User: What chemical problem does this site on a class I SAM-dependent methyltransferase pose for an antibody Fv? Here are the sequences.

Target: MTDDRERWNEKYSSDDQFELPEDPIPELERRIDTLPDGRALDVATGTGRNAICLATQGYDVEAVDVSDEALERARRWADERDADVEWIRADLTDPDSGFDLEADAYDLITVSFFAALDLLPDLKEALAPGGVLVYEHHLRSSEPVEIGPSSDRHRYRSNDLLRACLDLTILTYEERRCAVNDGTAAVMTLVARNSSGGAQSYPDLSRERT

Starting design: VH: QVQLQESGPGLVAPSQSLSITCTVSGFSLSSKLVNWVRQPPGKGLEWLGMINGLGGTHYNSALKSRLSISKDNSKSQVFLKMNSLHTDDTARYYCARKEHMGMGYWGQGTTLTVSS VL: DIVLTQSPASLSASVGETVTITCRASGNIGDKLAWYQQKQGKSPQLLVYYASSLADGVPSRFSGSGSGTQYSLKINSLQPDDFGSYYCQHGSLRTSTFGGGTKLEIK

Predicted starting complex, target first:
């Protein structure tokens, strides 16, 4: 019987096998100083890269994922950082999951590389007045892309998310190609605020990080 | 158990500099935001500034030119420095950890008297 | 910068009475308002955060309310231990400010 500690030790003895904590997505990190303070929800948090970043900035963070394995890794990485995140195992698409989104509950909601279009009405209702949704996801591309879901079913069409969020104030919307390690990705970024009216305040983009 | 404790010189002459140390335990400075607050005798609370987990600092705009906040994560210490002291800087100085956009854990404070 | 105007500056009341302290912000702060109690010679203690959420261990006779620019702390059925000073505070990730305080004295 080879115990898991022996396998784990072999993993650590190889620096190229050593797991490092993931950085937050660059688009979140760049904008962090222009986003509202307070309560944050990270949807489909995975290993917690965005949630941990938000917690170290001072947000009160809840992070939800259906995967026990992802959350276990996220908890370990957060413990190493002493980052305080409320980790929630739930399937937000299942009404019997025991996790309900309350109206006006969050100042910031982040969704990174998860197809949450069916959840979007609930996510928008959960934004507090002036709250911001930051959503980044993969697009269907007519050119080859190596990064992201293998199935177009899990990729958005151009403008899908923009159209679904026109009841919010769109602060930024962008569709682009980008280089990721050894490949390319086609992605969109949406930053939308729960606010309305013909005259509003706007973020000072000179406060974005470089 | 979360604790914060301030230590400082007690008595300083005008025009000199203040250095106060906040020693923390029960949490890591690498992930938590710490505020500095003062209270002159018989008066209210005045926020001085903060340092976040990543080392970013922000200051009360009226005092910014005289203040510097730094930390040493490995020693669990946060430092407040204030230059060009006046007798009006006589106060009790606190460090406090951020909780829910407020301050949930406070040190006992340390009294600074600025007098000749 | 947000300015908090707290009133009254001083208040006398008897044990068993109910009192209300108000805090007005110079601009919309959402619900990012906290209340503190400070007894003579002691550090401040957090009572309320996010305008209406009670901090752990705070008795339910304390309650906070308000939104936008207008906020209140209500203390029902005053106890001897409730006399002291009270402060409101607005905090963000980059700034913080306190109200001027309210001294609650026994009548």
């Amino acid at each position: 019987m080879t115990d898991d500690r022996e396998r784990w030790n072999e993993k650590y003895s190889s620096d190229d096998q050593f797991e490092l904590p993931e950085d937050p997505i660059p688009e979140l990190e760049r904008r962090i100083d222009t986003l509202p303070d307070g309560r944050a929800l990270d949807v489909a948090t995975g290993t917690g890269r965005n949630a941990i970043c938000l917690a170290t900035q001072g947000y009160d963070v809840e992070a939800v994922d259906v995967s026990d394995e992802a959350l276990e890794r996220a908890r370990r990485w957060a413990d190493e950082r002493d980052a305080d995140v409320e980790w929630i195992r739930a399937d937000l698409t299942d009404p019997d999951s025991g996790f309900d989104l309350e109206a006006d509950a969050y100042d910031l909601i982040t969704v990174s590389f998860f197809a949450a279009l069916d959840l979007l009405p609930d996510l928008k209702e959960a934004l507090a007045p002036g709250g911001v949704l930051v959503y980044e996801h993969h697009l269907r591309s007519s050119e080859p892309v190596e990064i992201g879901p293998s199935s177009d079913r899990h990729r958005y069409r151009s403008n899908d998310l923009l159209r679904a969020c026109l009841d919010l104030t769109i602060l930024t919307y962008e569709e682009r190609r980008c280089a990721v390690n050894d490949g390319t990705a086609a992605v969109m970024t949406l930053v939308a605020r729960n606010s309305s009216g013909g005259a509003q305040s706007y973020p000072d983009l000179s406060r974005e990080r470089t | 158990q979360v604790q914060l404790q301030e230590s400082g010189p007690g008595l300083v002459a005008p025009s000199q500099s203040l250095s106060i140390t906040c020693t923390v335990s029960g949490f890591s400075l690498s992930s938590k935001l710490v505020n500095w607050v003062r209270q002159p005798p018989g008066k209210g609370l005045e926020w001085l500034g903060m340092i976040n987990g990543l080392g970013g600092t922000h200051y009360n705009s009226a005092l910014k030119s005289r203040l510097s906040i730094s930390k040493d994560n490995s020693k669990s210490q946060v430092f407040l420095k204030m230059n060009s002291l006046h007798t009006d800087d006589t106060a009790r100085y606190y460090c406090a950890r951020k909780e829910h956009m407020g301050m949930g854990y406070w040190g006992q404070g340390t009294t600074l008297t600025v007098s000749s | 910068d947000i300015v908090l105007t707290q009133s009254p500056a001083s208040l006398s009341a008897s044990v068993g009475e109910t009192v209300t302290i108000t805090c007005r912000a110079s601009g919309n702060i959402g619900d990012k308002l906290a209340w503190y109690q400070q007894k003579q010679g002691k550090s401040p203690q957090l009572l309320v955060y996010y305008a209406s959420s009670l901090a752990d261990g705070v008795p339910s006779r304390f309650s906070g309310s308000g939104s936008g620019t207008q906020y209140s702390l209500k203390i029902n059925s005053l106890q001897p231990d409730d006399f002291g000073s009270y402060y409101c505070q607005h905090g963000s990730l980059r700034t913080s400010t306190f109200g001027g305080g309210t001294k609650l004295e026994i009548k």

Advisor: The site is rich in aspartates, mixed with arginines and exposed loop backbone, so a binder must replace the water around many polar groups without stranding a charge. All structures and outcomes here are computed and may not reflect real binding. Numbering runs sequentially along each chain.

User: The first step is G to A at position 102 of VH, where the glycine has no steady target contact. I need a binder at least as good as the starting design. Does this clear that bar?

Advisor: No, it is predicted to fall far short, with no reliable pose. CDR-H3 may need glycine's flexibility or lack room for a methyl group.

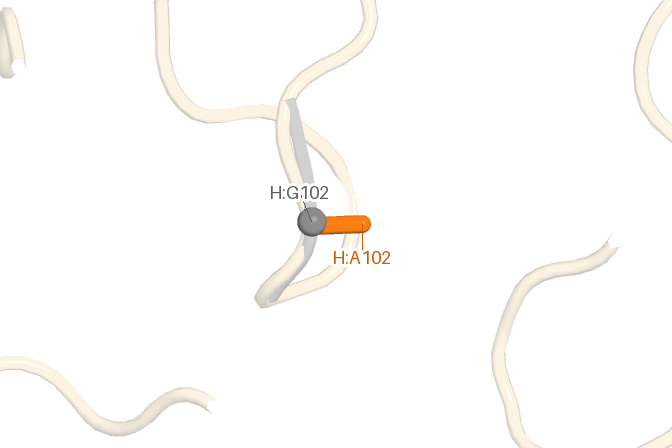
G to A at VH position 102, overlaid on the earlier pose, with old side chains gray, new ones orange and target residues blue, though none is near enough to appear here. These views use one predicted model apiece and draw its polar contacts as dashes; only those that persist from model to model count as bonds in the text.

User: VH F27, in CDR-H1, only grazes target D82. What's the verdict on F to Y at position 27?

Advisor: Unfavourable, with much weaker predicted binding and no dependable pose. The ring probably supports the loop from within, where a hydroxyl may not fit. We keep the starting design.

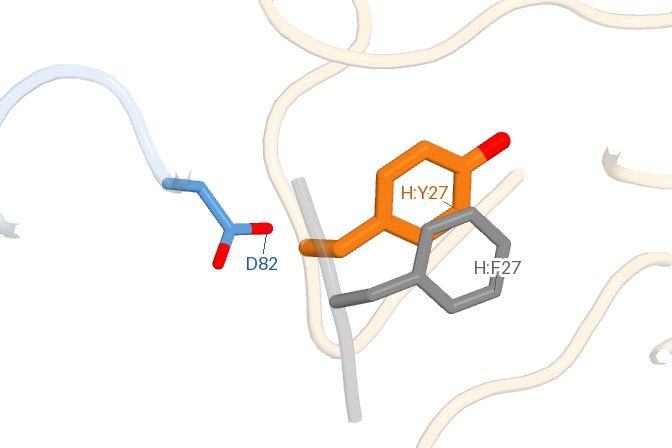
F to Y at VH position 27, beside target D82.

User: VL G91, in CDR-L3, makes no lasting target contact. True or false: with G to A at position 91, the binder no longer binds as well.

Advisor: False; it is predicted to bind better, and this becomes the working design. A91 makes no steady contact either, but VH N52 gains a hydrogen bond to target Q57, while VH G53 and L54 engage target T56. Alanine may steady CDR-L3 and subtly change how the Fv sits.

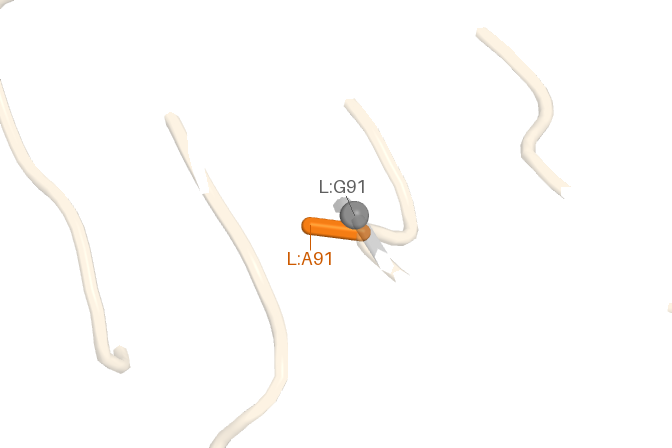
G to A at VL position 91, with no target residue close enough to draw.

User: VH N52, in CDR-H2, now hydrogen-bonds to target Q57. After N to H at position 52, does binding go down?

Advisor: Yes, predicted binding drops sharply, and no trustworthy pose emerges. The bulkier ring may not fit where the small amide does, so N52 stays.

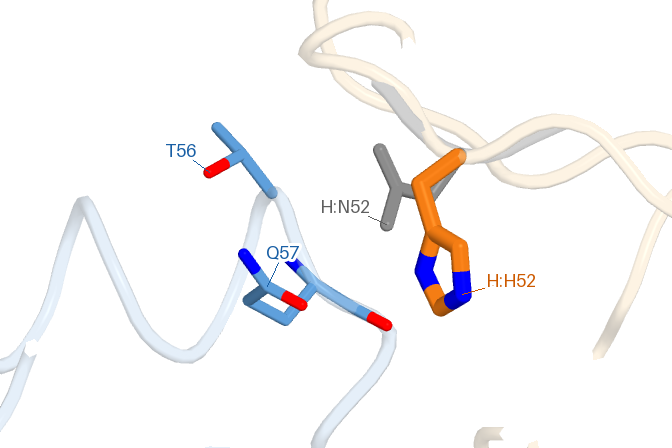
N to H at VH position 52, overlaid on the earlier pose near target T56 and Q57.

User: VH S31 hydrogen-bonds to the backbone of target D82 and rests against D82 and A83. Describe the change in affinity from S to Q at position 31.

Advisor: Predicted affinity falls steeply, so the mutation is dropped. Glutamine spreads across target T56, R81, D82 and A83, bonding to the R81 backbone instead. Despite that reach, it probably crowds a spot suited to a small residue.

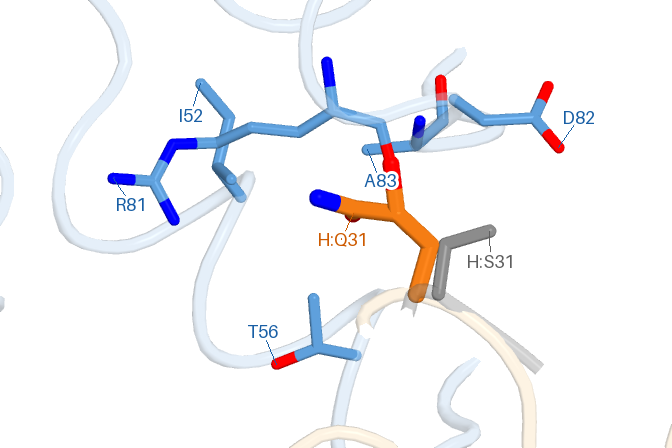
S to Q at VH position 31, among target I52, T56, R81, D82 and A83.

User: VL L93 lies against target D37, G58 and Y59, its backbone bonding to D37. Does L to I at position 93 at least match the working design?

Advisor: Yes, it is predicted to surpass it and is carried forward. Isoleucine keeps the same contacts, while the VH N52 bond to target Q57 and VH H100 packing against target D60 disappear. The contacts don't explain the gain; earlier branching might stiffen the loop.

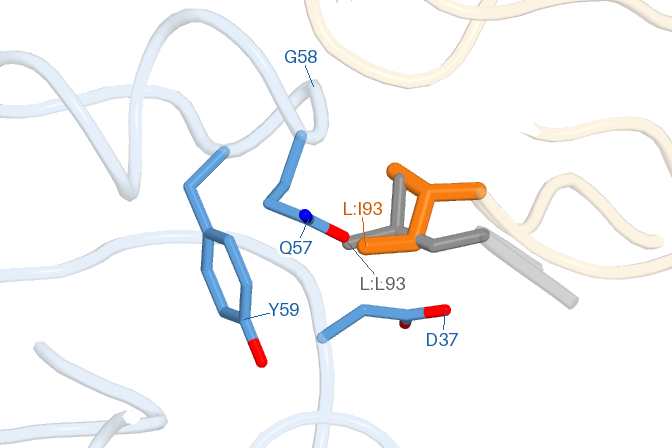
L to I at VL position 93, with target D37, Q57, G58 and Y59.

User: VH M101, in CDR-H3, sits against target G38. What's the verdict on M to I at position 101?

Advisor: Unfavourable, with weaker predicted binding, so methionine stays. Isoleucine only brushes target G38 and D60. With the loop as it stands, the shorter side chain may struggle to reach the surface.

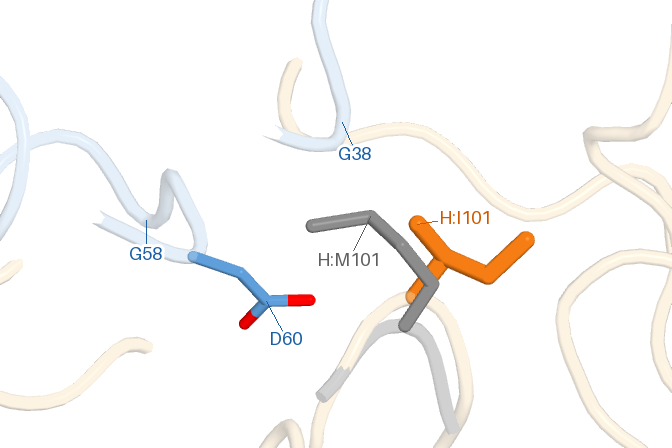
M to I at VH position 101, near target G38, G58 and D60.

User: This step combines H to K at position 100 and M to I at position 101 of VH with I to L at position 93 of VL. H100 grazes target D60, M101 meets G38, and I93 covers D37, G58 and Y59. True or false: the binder no longer binds as well.

Advisor: True, it is predicted to bind far less well, and the set is discarded. VL L93 keeps those contacts, but VH K100 and I101 merely skim target D60. VH K98 loses its salt bridge to D60, and VH S30 its bond to the target R81 backbone. The mutations at 93 and 101 were each the poorer option separately, so lysine cannot be singled out.

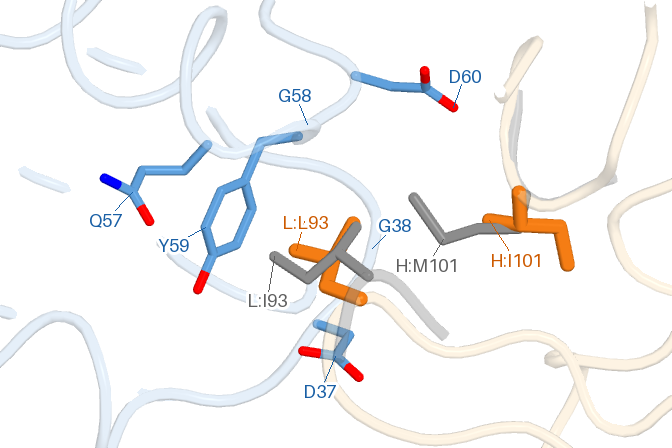
I to L at VL position 93 and M to I at VH position 101, with target D37, G38, Q57, G58, Y59 and D60.

User: VH K98 has that salt bridge to target D60, and it also packs against G58 and bonds to its backbone. After K to L at position 98, does binding go down?

Advisor: No, predicted binding goes up, giving a new working design. Leucine hardly touches target G58, but VH N52 regains its bond to Q57, VH M101 reaches D37, and VL K32 meets G38. Lysine's polar bonds may not repay the cost of stripping water from its charge, whereas leucine offers bulk without that cost.

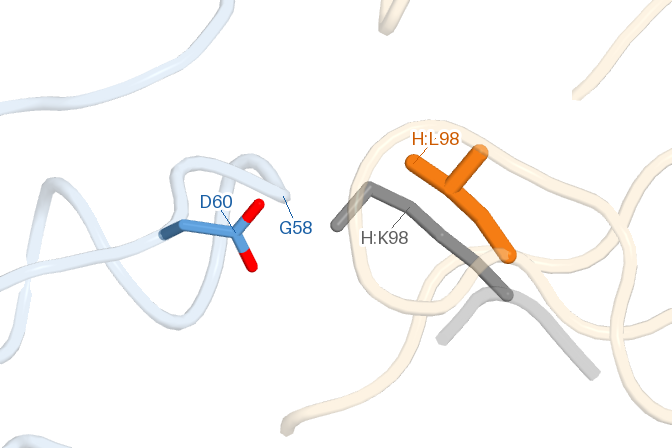
K to L at VH position 98, beside target G58 and D60.

User: VH S28 rests on target D82 and bonds to it through its own backbone. Describe the change in affinity from S to K at position 28.

Advisor: Predicted affinity holds about steady, so serine stays. Lysine keeps those contacts and adds a bond to the target E80 backbone, while VL K32 meets D37. VH S30 loses its bond to R81, perhaps cancelling the gains.

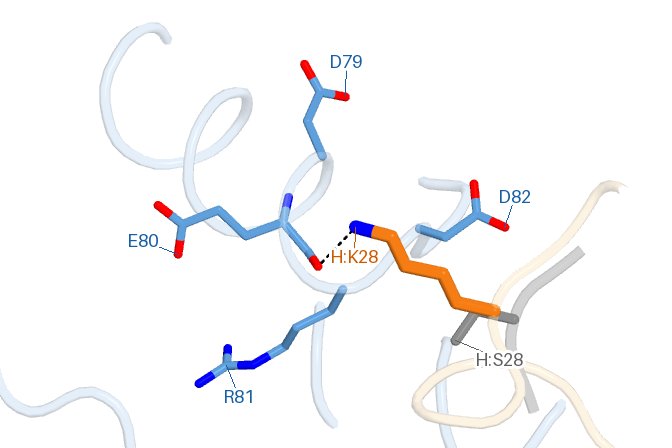
S to K at VH position 28, with target D79, E80, R81 and D82.

User: VH M101 now lies against target D37 and G38. With L98 present, does M to I at position 101 clear the bar set by the working design?

Advisor: Yes, it roughly matches it in the predictions, though it isn't adopted. Isoleucine packs against target G38 only. VH K32 gains a salt bridge and hydrogen bond to D82, while VH S30 loses its bond to R81. The earlier penalty is gone, suggesting that this position depends on its neighbours.

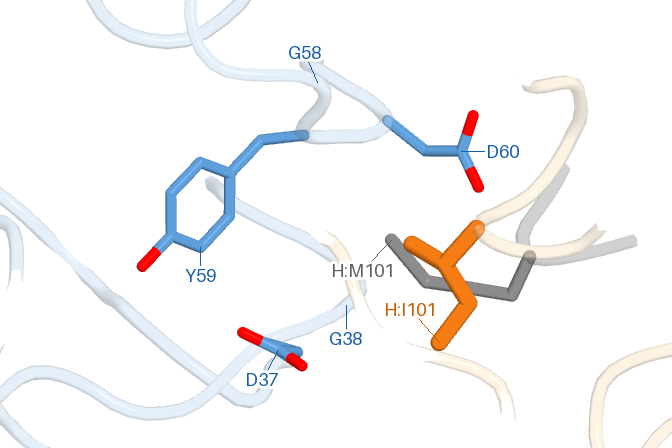
M to I at VH position 101, with target D37, G38, G58, Y59 and D60.

User: VH L98 makes only glancing contact with target G58. What's the verdict on L to G at position 98?

Advisor: Strongly unfavourable, with much weaker predicted binding, so leucine remains. Glycine has no steady contact and the pose shifts, with VH S30 losing its bond to target R81 and VL Y50 leaving G38. Leucine's bulk probably props up CDR-H3.

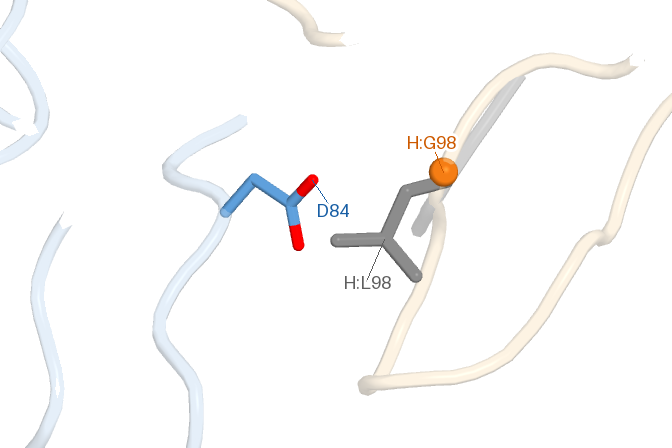
L to G at VH position 98, with the designs overlaid and target D84 drawn.

User: This step makes S to G at position 31, K to H at position 32 and M to I at position 101, all in VH. S31 contacts target D82 and A83, K32 forms a salt bridge with D84, and M101 meets D37 and G38. True or false: the binder no longer binds as well.

Advisor: False; it is expected to bind better, and all are carried forward. VH G31 bonds backbone to backbone with target R81. VH H32 packs against D82 and hydrogen-bonds to its backbone and to D84, while VH I101 rests on G38. Isoleucine alone was about neutral, which suggests a closer CDR-H1 fit, but neither mutation there is isolated.

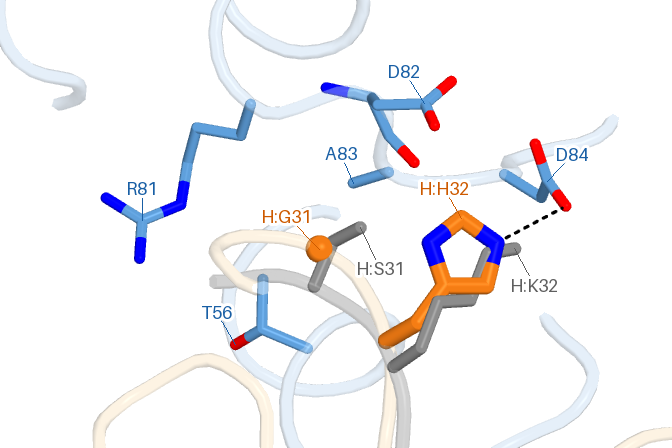
S to G at position 31 and K to H at position 32 of VH, with target T56, R81, D82, A83 and D84.

User: VL K32, in CDR-L1, forms a salt bridge with target D107 but sits near the positive R39. After K to R at position 32, does binding go down?

Advisor: No, predicted binding stays about level, and lysine is kept. Arginine pairs with both target D37 and D107, but VH S30 loses its backbone bond to R81. Extra salt bridges probably earn little when water competes for them.

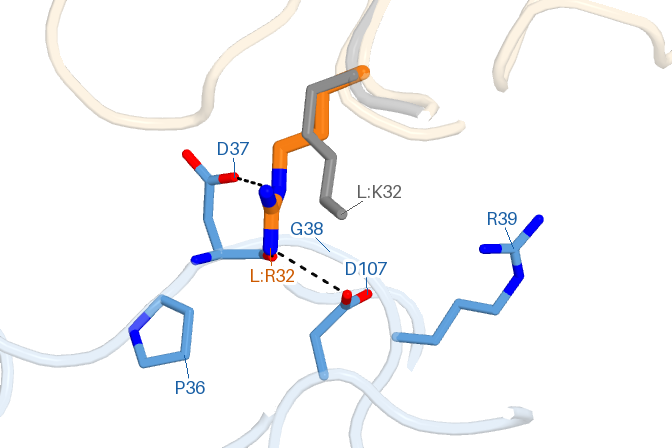
K to R at VL position 32, with target P36, D37, G38, R39 and D107.

User: Which design comes out best overall?

Advisor: The one with VH G31, H32, L98 and I101 plus VL A91 and I93. It has a confidently modelled interface and is predicted to bind far better than the start.

Final design: VH: QVQLQESGPGLVAPSQSLSITCTVSGFSLSGHLVNWVRQPPGKGLEWLGMINGLGGTHYNSALKSRLSISKDNSKSQVFLKMNSLHTDDTARYYCARLEHIGMGYWGQGTTLTVSS VL: DIVLTQSPASLSASVGETVTITCRASGNIGDKLAWYQQKQGKSPQLLVYYASSLADGVPSRFSGSGSGTQYSLKINSLQPDDFGSYYCQHASIRTSTFGGGTKLEIK

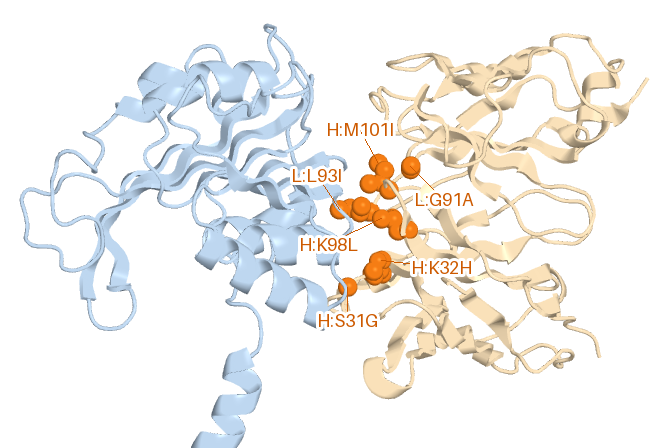
The whole final complex, with the target pale blue, the binder pale orange and side chains that differ from the start as orange spheres.

User: What does this target want from a binder?

Advisor: The predictions favor a close fit with hydrogen bonds to exposed backbone. VH S28, S30, G31 and H32 hold target R81, D82 and D84, with a small residue preferred at 31. VH N52, G53 and L54 cover target T56 and Q57.

They favor nonpolar side chains over target G38, G58 and Y59, supplied by VH L98 and I101 and VL I93. Polar partners surround these: VH H100 and VL Y50 bond to target D60, while VL R94 pairs with D33 and D37, VL D31 with R39, and VL K32 with D107.

They also favor keeping the likely loop supports, VH F27 and G102 and VL A91. Avoid enlarging VH 27, 31, 52 or 102, emptying VH 98, or assuming that more positive charge suits an acidic surface.